Side-chain preferences of a nanobody directed at an IPExxxVDY family protein

A phenylalanine was the only aromatic residue at the site studied on this IPExxxVDY family protein from Bacteroidota. It lay on a strand, near leucine and isoleucine side chains, with loop glutamines, an aspartate and a helical lysine supplying polar groups. All structures and changes in binding described here came from computational prediction, and none was measured at the bench.

Target sequence: MSNTIKMNLPESFDFTLIAIITSEPIYRLGWLLNQSLKIDLKEDRPLQIYHAKRKIVQEFDHFRQLGTHDQPEVNLIQNRSLNGHFTEEQKQVDFWLKFEPRKEGASTLVEKIKSIQNISLAFEANPGSLKSKDRFIFSLGEEV

Starting nanobody: EVQLVESGGGLVQAGGSLRLSCVASGITLSDNVLAWYRQPPGNERDWVATIYQDSTQYADSVKGRFTVSRDNAKNTLYLQMNSLEPEDTATYYCWDRNRRIWGQGTLVTVSS

The two are predicted to dock like this:
Amino acid sequence: MSNTIKMNLPESFDFTLIAIITSEPIYRLGWLLNQSLKIDLKEDRPLQIYHAKRKIVQEFDHFRQLGTHDQPEVNLIQNRSLNGHFTEEQKQVDFWLKFEPRKEGASTLVEKIKSIQNISLAFEANPGSLKSKDRFIFSLGEEV
Amino acid sequence: EVQLVESGGGLVQAGGSLRLSCVASGITLSDNVLAWYRQPPGNERDWVATIYQDSTQYADSVKGRFTVSRDNAKNTLYLQMNSLEPEDTATYYCWDRNRRIWGQGTLVTVSS
Repeated sequence: MSNTIKMNLPESFDFTLIAIITSEPIYRLGWLLNQSLKIDLKEDRPLQIYHAKRKIVQEFDHFRQLGTHDQPEVNLIQNRSLNGHFTEEQKQVDFWLKFEPRKEGASTLVEKIKSIQNISLAFEANPGSLKSKDRFIFSLGEEV
Repeated sequence: EVQLVESGGGLVQAGGSLRLSCVASGITLSDNVLAWYRQPPGNERDWVATIYQDSTQYADSVKGRFTVSRDNAKNTLYLQMNSLEPEDTATYYCWDRNRRIWGQGTLVTVSS
């Protein structure tokens, strides 16, 4: 019997991804999420992505809760930059919220986020359905 | 040249139903963040529902009674309103976030 179960493919991503549509700027949204979800997002350096075809560096504003043994890694990413989107296939998403490791009960997280008055839409996204999915893989983190 | 035009408002008795339509011209709605708002007489404009692709979200006051949808072939946003209450009386506006444009509104009056 072959051990070629299709589930060995990276379709089961090790993070939870939530799309957020809101008029709030990132610093205000970060504060609101911290209060609602009891997390500790802090402003971090923008994510820098080189766009090879356009020969430019794209910069995306970014807030982070550093992952430790006691808390998840959380990243809040602004989708729009001065020269493009983090996900061009989802241009209308304002922010991506990523939790590592993958969080059971993501629907409860989404319902808490929806309860924030200035959020027009929040929903869990399937990273596997995104053409830009590789941009969410932060393997360049500070590993010792 | 870019317009959103609402229709389908009118007078209805409590417990009744209406379907509002918002037809767009000069723009394509298919990938836009679209919403319905309402303004009760003498009050501020309140959010009702949002739709983007396959995802929808509703204000608590209308959840379970109202359904937002769209028909991309007709370039039209809909709001199906069921179990209407007098508190639903308002002018209803469609809104396209991408262009930041409003329709002219359609009046819904719900009588007891």

Residues are numbered sequentially along each chain, not by an antibody scheme. Substitutions always refer to the nanobody, and each design was compared with its parent, the best design up to that point.

1. Y52K, in CDR2, was predicted to impair binding severely. Tyr52 had rested against Ile21, Gln92, Leu121 and Phe123 of the target and hydrogen-bonded to its Gln90. The lysine variant could not be placed reliably on the target. A flexible, charged chain was probably a poor replacement for a flat ring on this largely nonpolar surface.

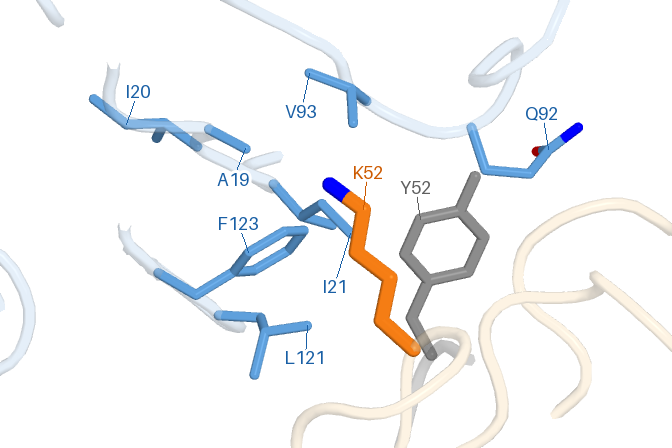
Y52K laid onto the parent's pose near Ile21, Gln92, Leu121 and Phe123, with the old side chain gray, the new one orange and target residues blue. Each close-up shows one of several predicted models, with close polar atoms joined by dashes; the text counts only contacts that most of the models share.

2. With R97Q, in CDR3, predicted affinity was far lower. Arg97 had formed a salt bridge with target Asp94 and a hydrogen bond to the backbone of target Gln92. No dependable complex emerged with glutamine, which is shorter and neutral, suggesting that the charge and reach of arginine mattered.

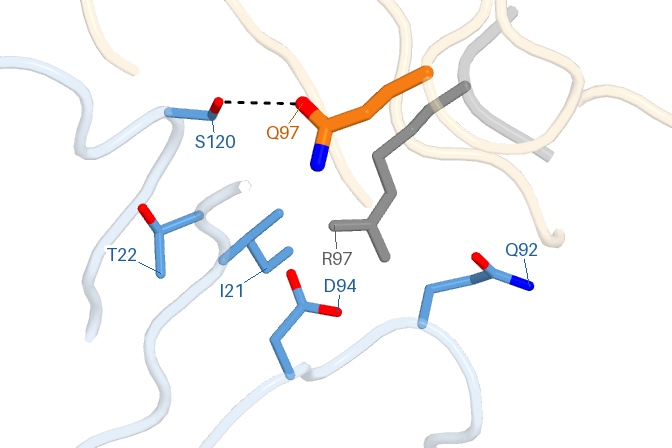
R97Q beside target Ile21, Gln92 and Asp94.

3. The CDR2 combination T50A/Y52D/T56I/Q57S lowered predicted affinity sharply. In the parent, Thr50 had hydrogen-bonded to the backbone of target Ser120, Gln57 had bonded to that of Ile119 and Ala122, and Thr56 had only grazed the target. The variant's position was uncertain. Exchanging the Tyr52 ring for a carboxylate was a plausible cause, but could not be separated from the other changes.

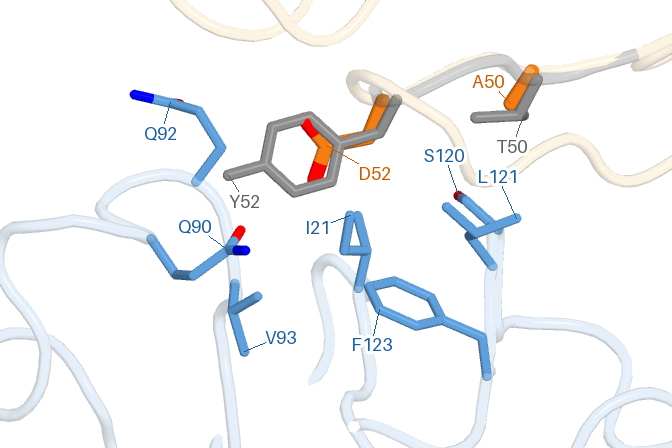
Y52D and T50A laid onto the parent's pose near target Ile21, Gln92, Ser120 and Phe123.

4. D31E/T50A/Q53F/N98G was also predicted to impair binding greatly. The new side chains could not reproduce the hydrogen bonds from Thr50, Gln53 and Asn98 to target Ser120, Gln90 and Gln92, respectively, while Asp31 had made only marginal contact. No credible arrangement was found, and the loss could not be assigned to one substitution.

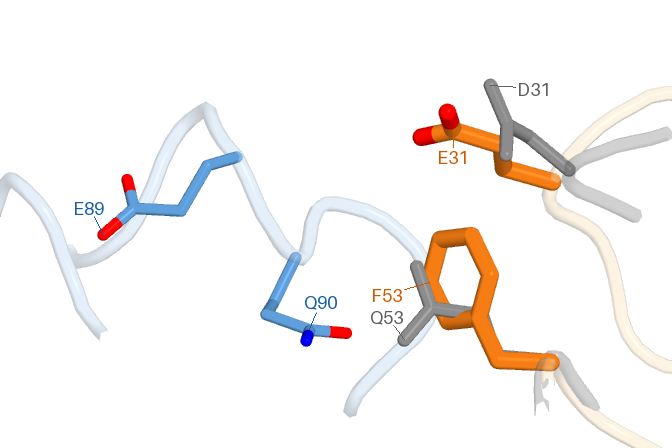
Q53F and D31E laid onto the parent's pose near target Glu89 and Gln90.

5. Predicted affinity was much lower for T50N/Q53S/S55L/T56Y. These substitutions altered the residues bonded to target Ser120 and Gln90, and added bulk at positions 55 and 56, where Ser55 had lain against target Leu121 and Phe123. With no trustworthy model of the complex, their individual effects remained unknown.

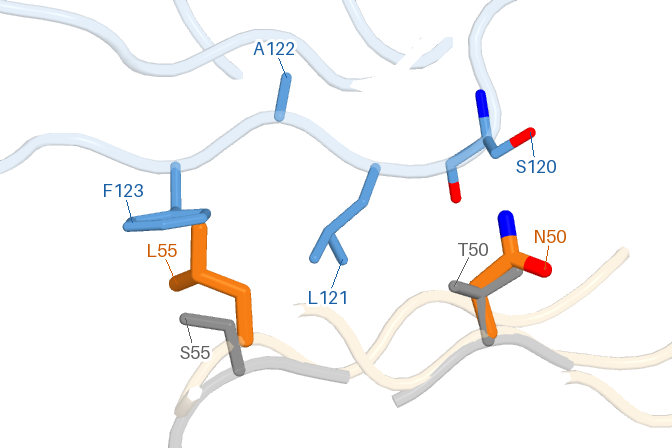
S55L and T50N laid onto the parent's pose near target Ser120, Leu121 and Phe123.

6. Q57T alone produced a large fall in predicted affinity. Gln57 had contacted target Lys114 and Leu121 while hydrogen-bonding to the backbone of Ile119 and Ala122. The threonine variant had no well-defined binding mode. An amide can both donate and accept hydrogen bonds along an exposed backbone, and a hydroxyl on a short, branched side chain probably could not do the same job.

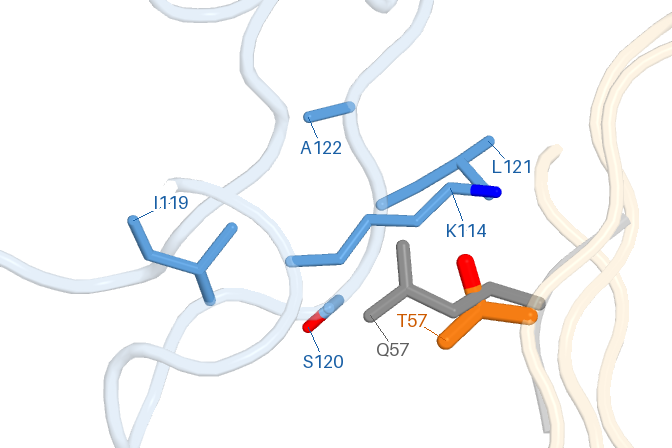
Q57T beside target Lys114, Ile119, Leu121 and Ala122.

7. S55H, in CDR2, was predicted to improve binding greatly. Histidine met the same target residues as serine, Leu121 and Phe123, so the gain did not come from a new partner. Its ring presumably covered these nonpolar side chains more fully than the small serine had. This design became the parent.

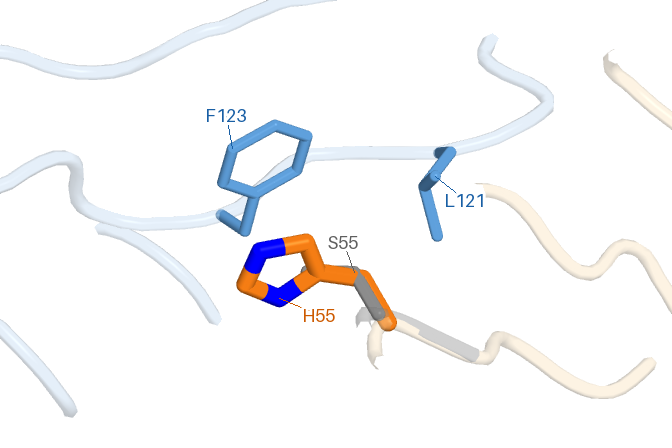
S55H beside target Leu121 and Phe123.

8. For V33N, in CDR1, predicted affinity was far lower. Val33 had sat against target Ile21 and Gln92, whereas the asparagine variant could not be positioned with confidence. Although similar in size, asparagine would bring a polar amide against the isoleucine, probably costing a hydrophobic contact.

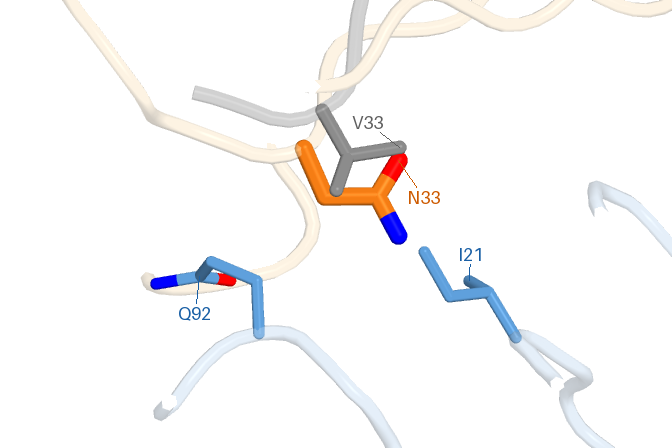
V33N beside target Ile21 and Gln92.

9. D31N left predicted affinity essentially unchanged. Aspartate and asparagine alike only brushed target Gln92, so the charge at this CDR1 position seemed to matter little in this parent. The substitution was not retained at this stage.

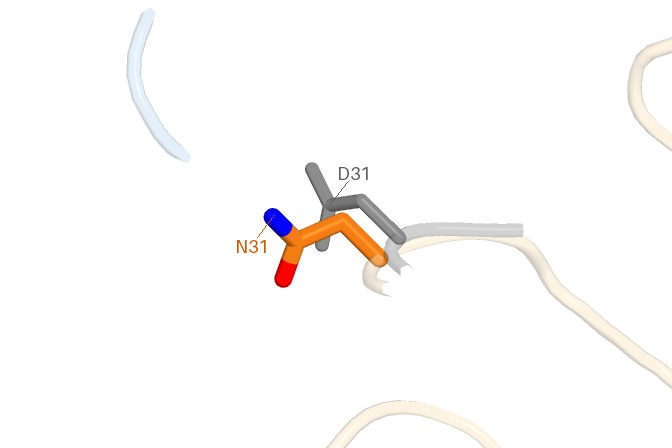
D31N, with no target residue close enough to be drawn.

10. Q53E, in CDR2, was predicted to impair binding. Glutamate kept the hydrogen bond that glutamine had made to target Gln90, so the contacts did not explain the decline. A negative charge near target Glu89 may have been unfavorable, and Gln53 stayed.

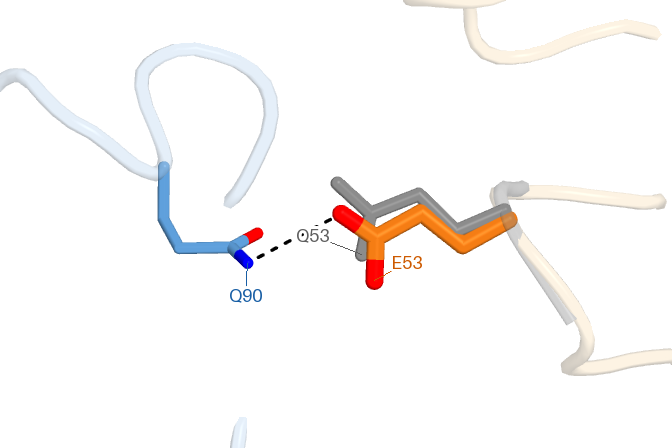
Q53E beside target Gln90.

11. V33R reduced predicted affinity steeply. The compact contact of Val33 with target Ile21 and Gln92 gave way to an unresolved binding mode. Since both a small amide and a long cation had fared poorly, the position appeared to need a compact nonpolar side chain.

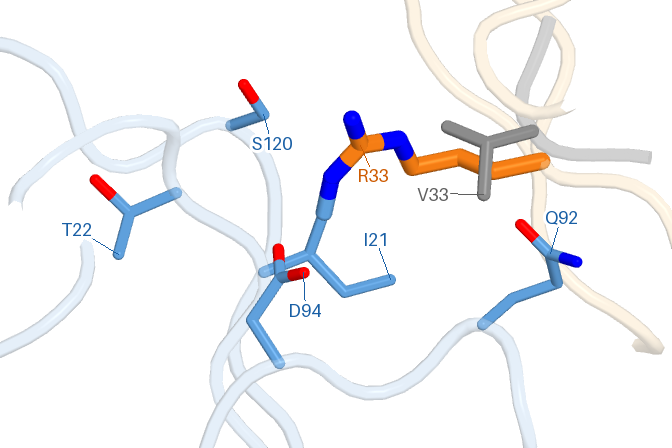
V33R near target Ile21, Gln92 and Asp94.

12. R99H made no appreciable difference to predicted binding. Neither side chain touched the target consistently, in contrast to the nearby Arg97 of the same CDR3 loop. The parent was kept.

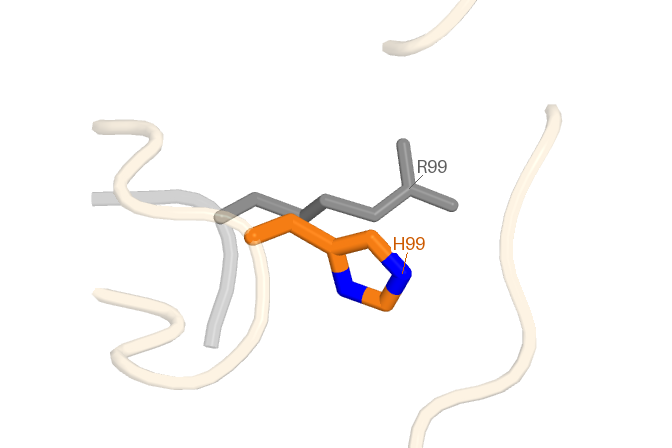
R99H, with no target residue near enough to be shown.

13. With D31N/N32D/Y52F/N98D, predicted affinity was higher. Phe52 preserved the ring's contacts with target Ile21, Gln92, Leu121 and Phe123, although the hydrogen bonds to Gln90 from both Tyr52 and Gln53 disappeared. Asn31 now formed a backbone hydrogen bond with target Gln92. Position 32 remained without a stable contact, and position 98, by now only skimming Gln92, continued to do so. D31N had been neutral alone, and no single substitution could be credited, but the bonds to Gln90 were evidently dispensable here. All four were carried forward.

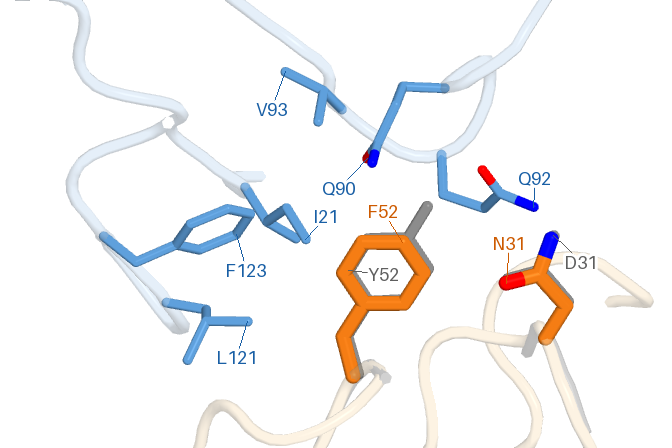
Y52F and D31N near target Ile21, Gln90, Gln92, Leu121 and Phe123.

14. Q57N was predicted to improve binding further. In this parent, Gln57 had hydrogen-bonded to the target backbone at Lys114, Ile119 and Ala122. Asparagine bonded at Lys114, Ile119 and Ser120, and still lay against Lys114, Ser120 and Leu121. Thr56 gained a backbone hydrogen bond with target Lys114, while Thr50 lost its bond to Ser120 and Phe52 its contact with Leu121. Unlike threonine, asparagine retained the amide, and its shorter reach may have drawn this part of CDR2 closer to the target. The design became the new parent.

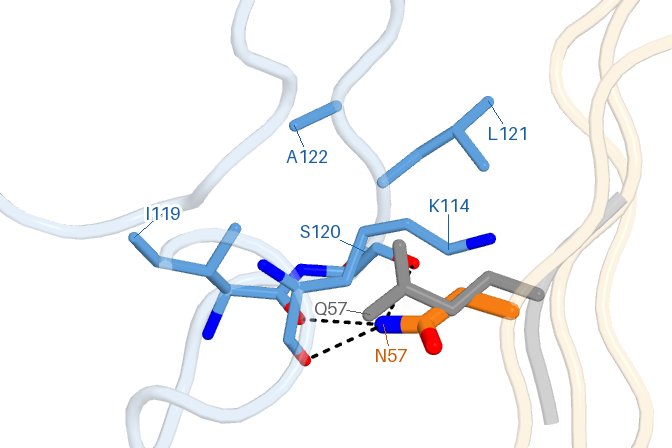
Q57N beside target Lys114, Ile119, Ser120, Leu121 and Ala122.

15. Predicted affinity dropped markedly with F52N. Phe52 had covered target Ile21, Gln92 and Phe123, and without it no reliable complex was obtained. As with lysine, the likely problem was a polar group where a broad ring had fitted.

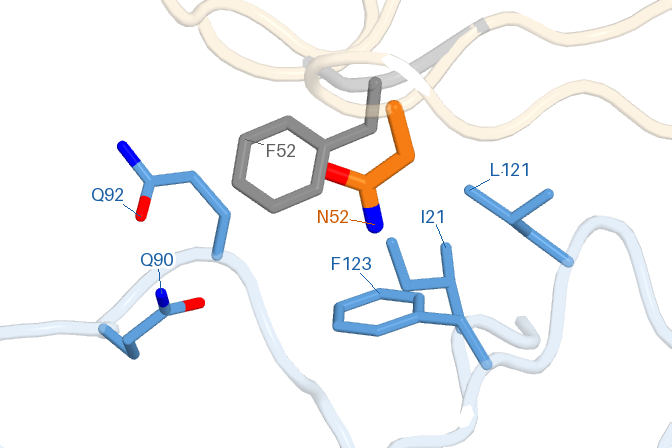
F52N laid onto the parent's pose near target Ile21, Gln92 and Phe123.

16. N31D/F52I/T56S/R97S was predicted to weaken binding severely. It removed both the Phe52 ring and the Arg97 salt bridge to target Asp94, and altered Asn31 and Thr56, which had backbone hydrogen bonds with target Gln92 and Lys114. The variant's placement was doubtful. Given design 2, losing the arginine might have been enough, so isoleucine at position 52 could not be judged separately.

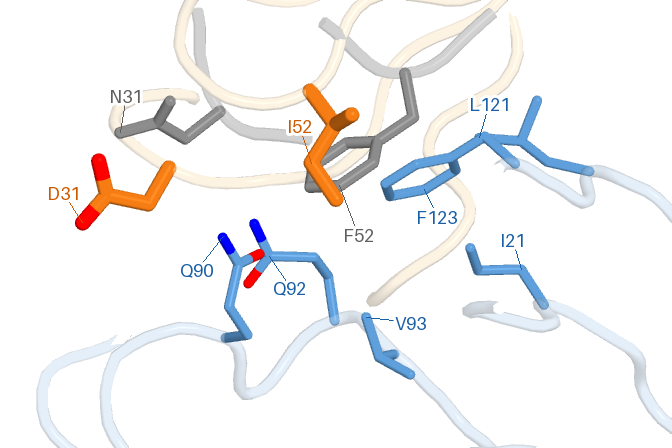
F52I and N31D near target Ile21, Gln92 and Phe123.

17. After D54E, predicted affinity was about the same. Although it lay in CDR2, neither acidic side chain engaged the target persistently, which probably explained why the added length made no difference. Asp54 was retained.

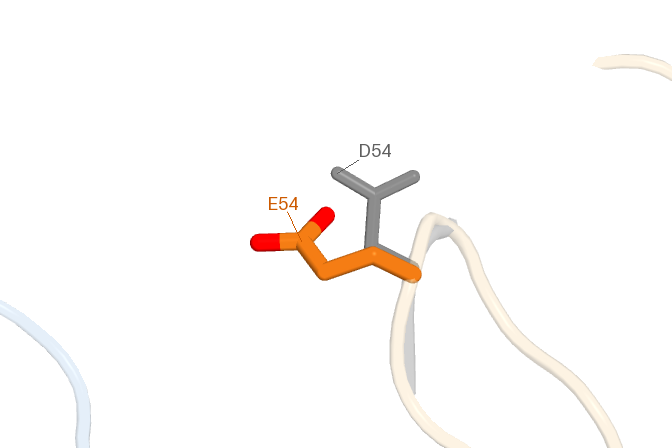
D54E, with no target residue within drawing range.

Design 14 was the best overall, carrying D31N/N32D/Y52F/S55H/Q57N/N98D. Its interface was modelled with confidence, and its predicted affinity was far higher than that of the starting nanobody.

Final nanobody: EVQLVESGGGLVQAGGSLRLSCVASGITLSNDVLAWYRQPPGNERDWVATIFQDHTNYADSVKGRFTVSRDNAKNTLYLQMNSLEPEDTATYYCWDRDRRIWGQGTLVTVSS

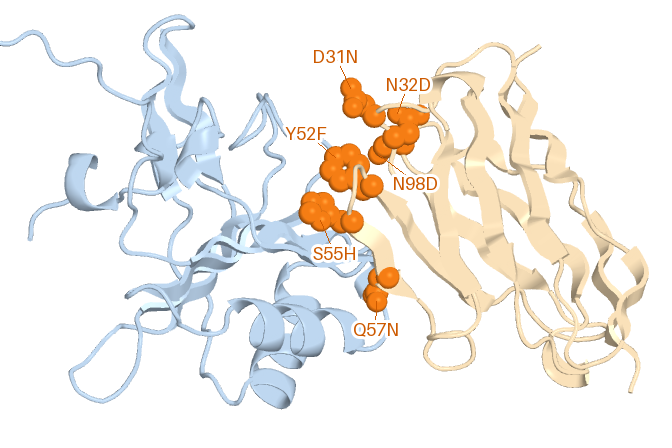
The final complex, with the target pale blue, the nanobody pale orange and side chains that differ from the start as orange spheres.

Taken together, the predictions favored a binder that covered the target's Ile21, Leu121 and Phe123 with a compact nonpolar residue at position 33, an aromatic ring at 52 and histidine rather than serine at 55. They also favored an amide at 57, preferably asparagine, to bond with the target backbone around Lys114, Ile119 and Ser120, and arginine at 97 to pair with Asp94. Framework Trp47 and CDR2 Thr50 lay against target Ser120, although neither was tested alone. Conservative changes at 31, 54 and 99 were tolerated, and hydrogen bonds to target Gln90 were not essential. The changes predicted to be best avoided were polar or charged replacements for Val33 or the ring at 52, threonine at 57, glutamate at 53 and loss of the arginine at 97.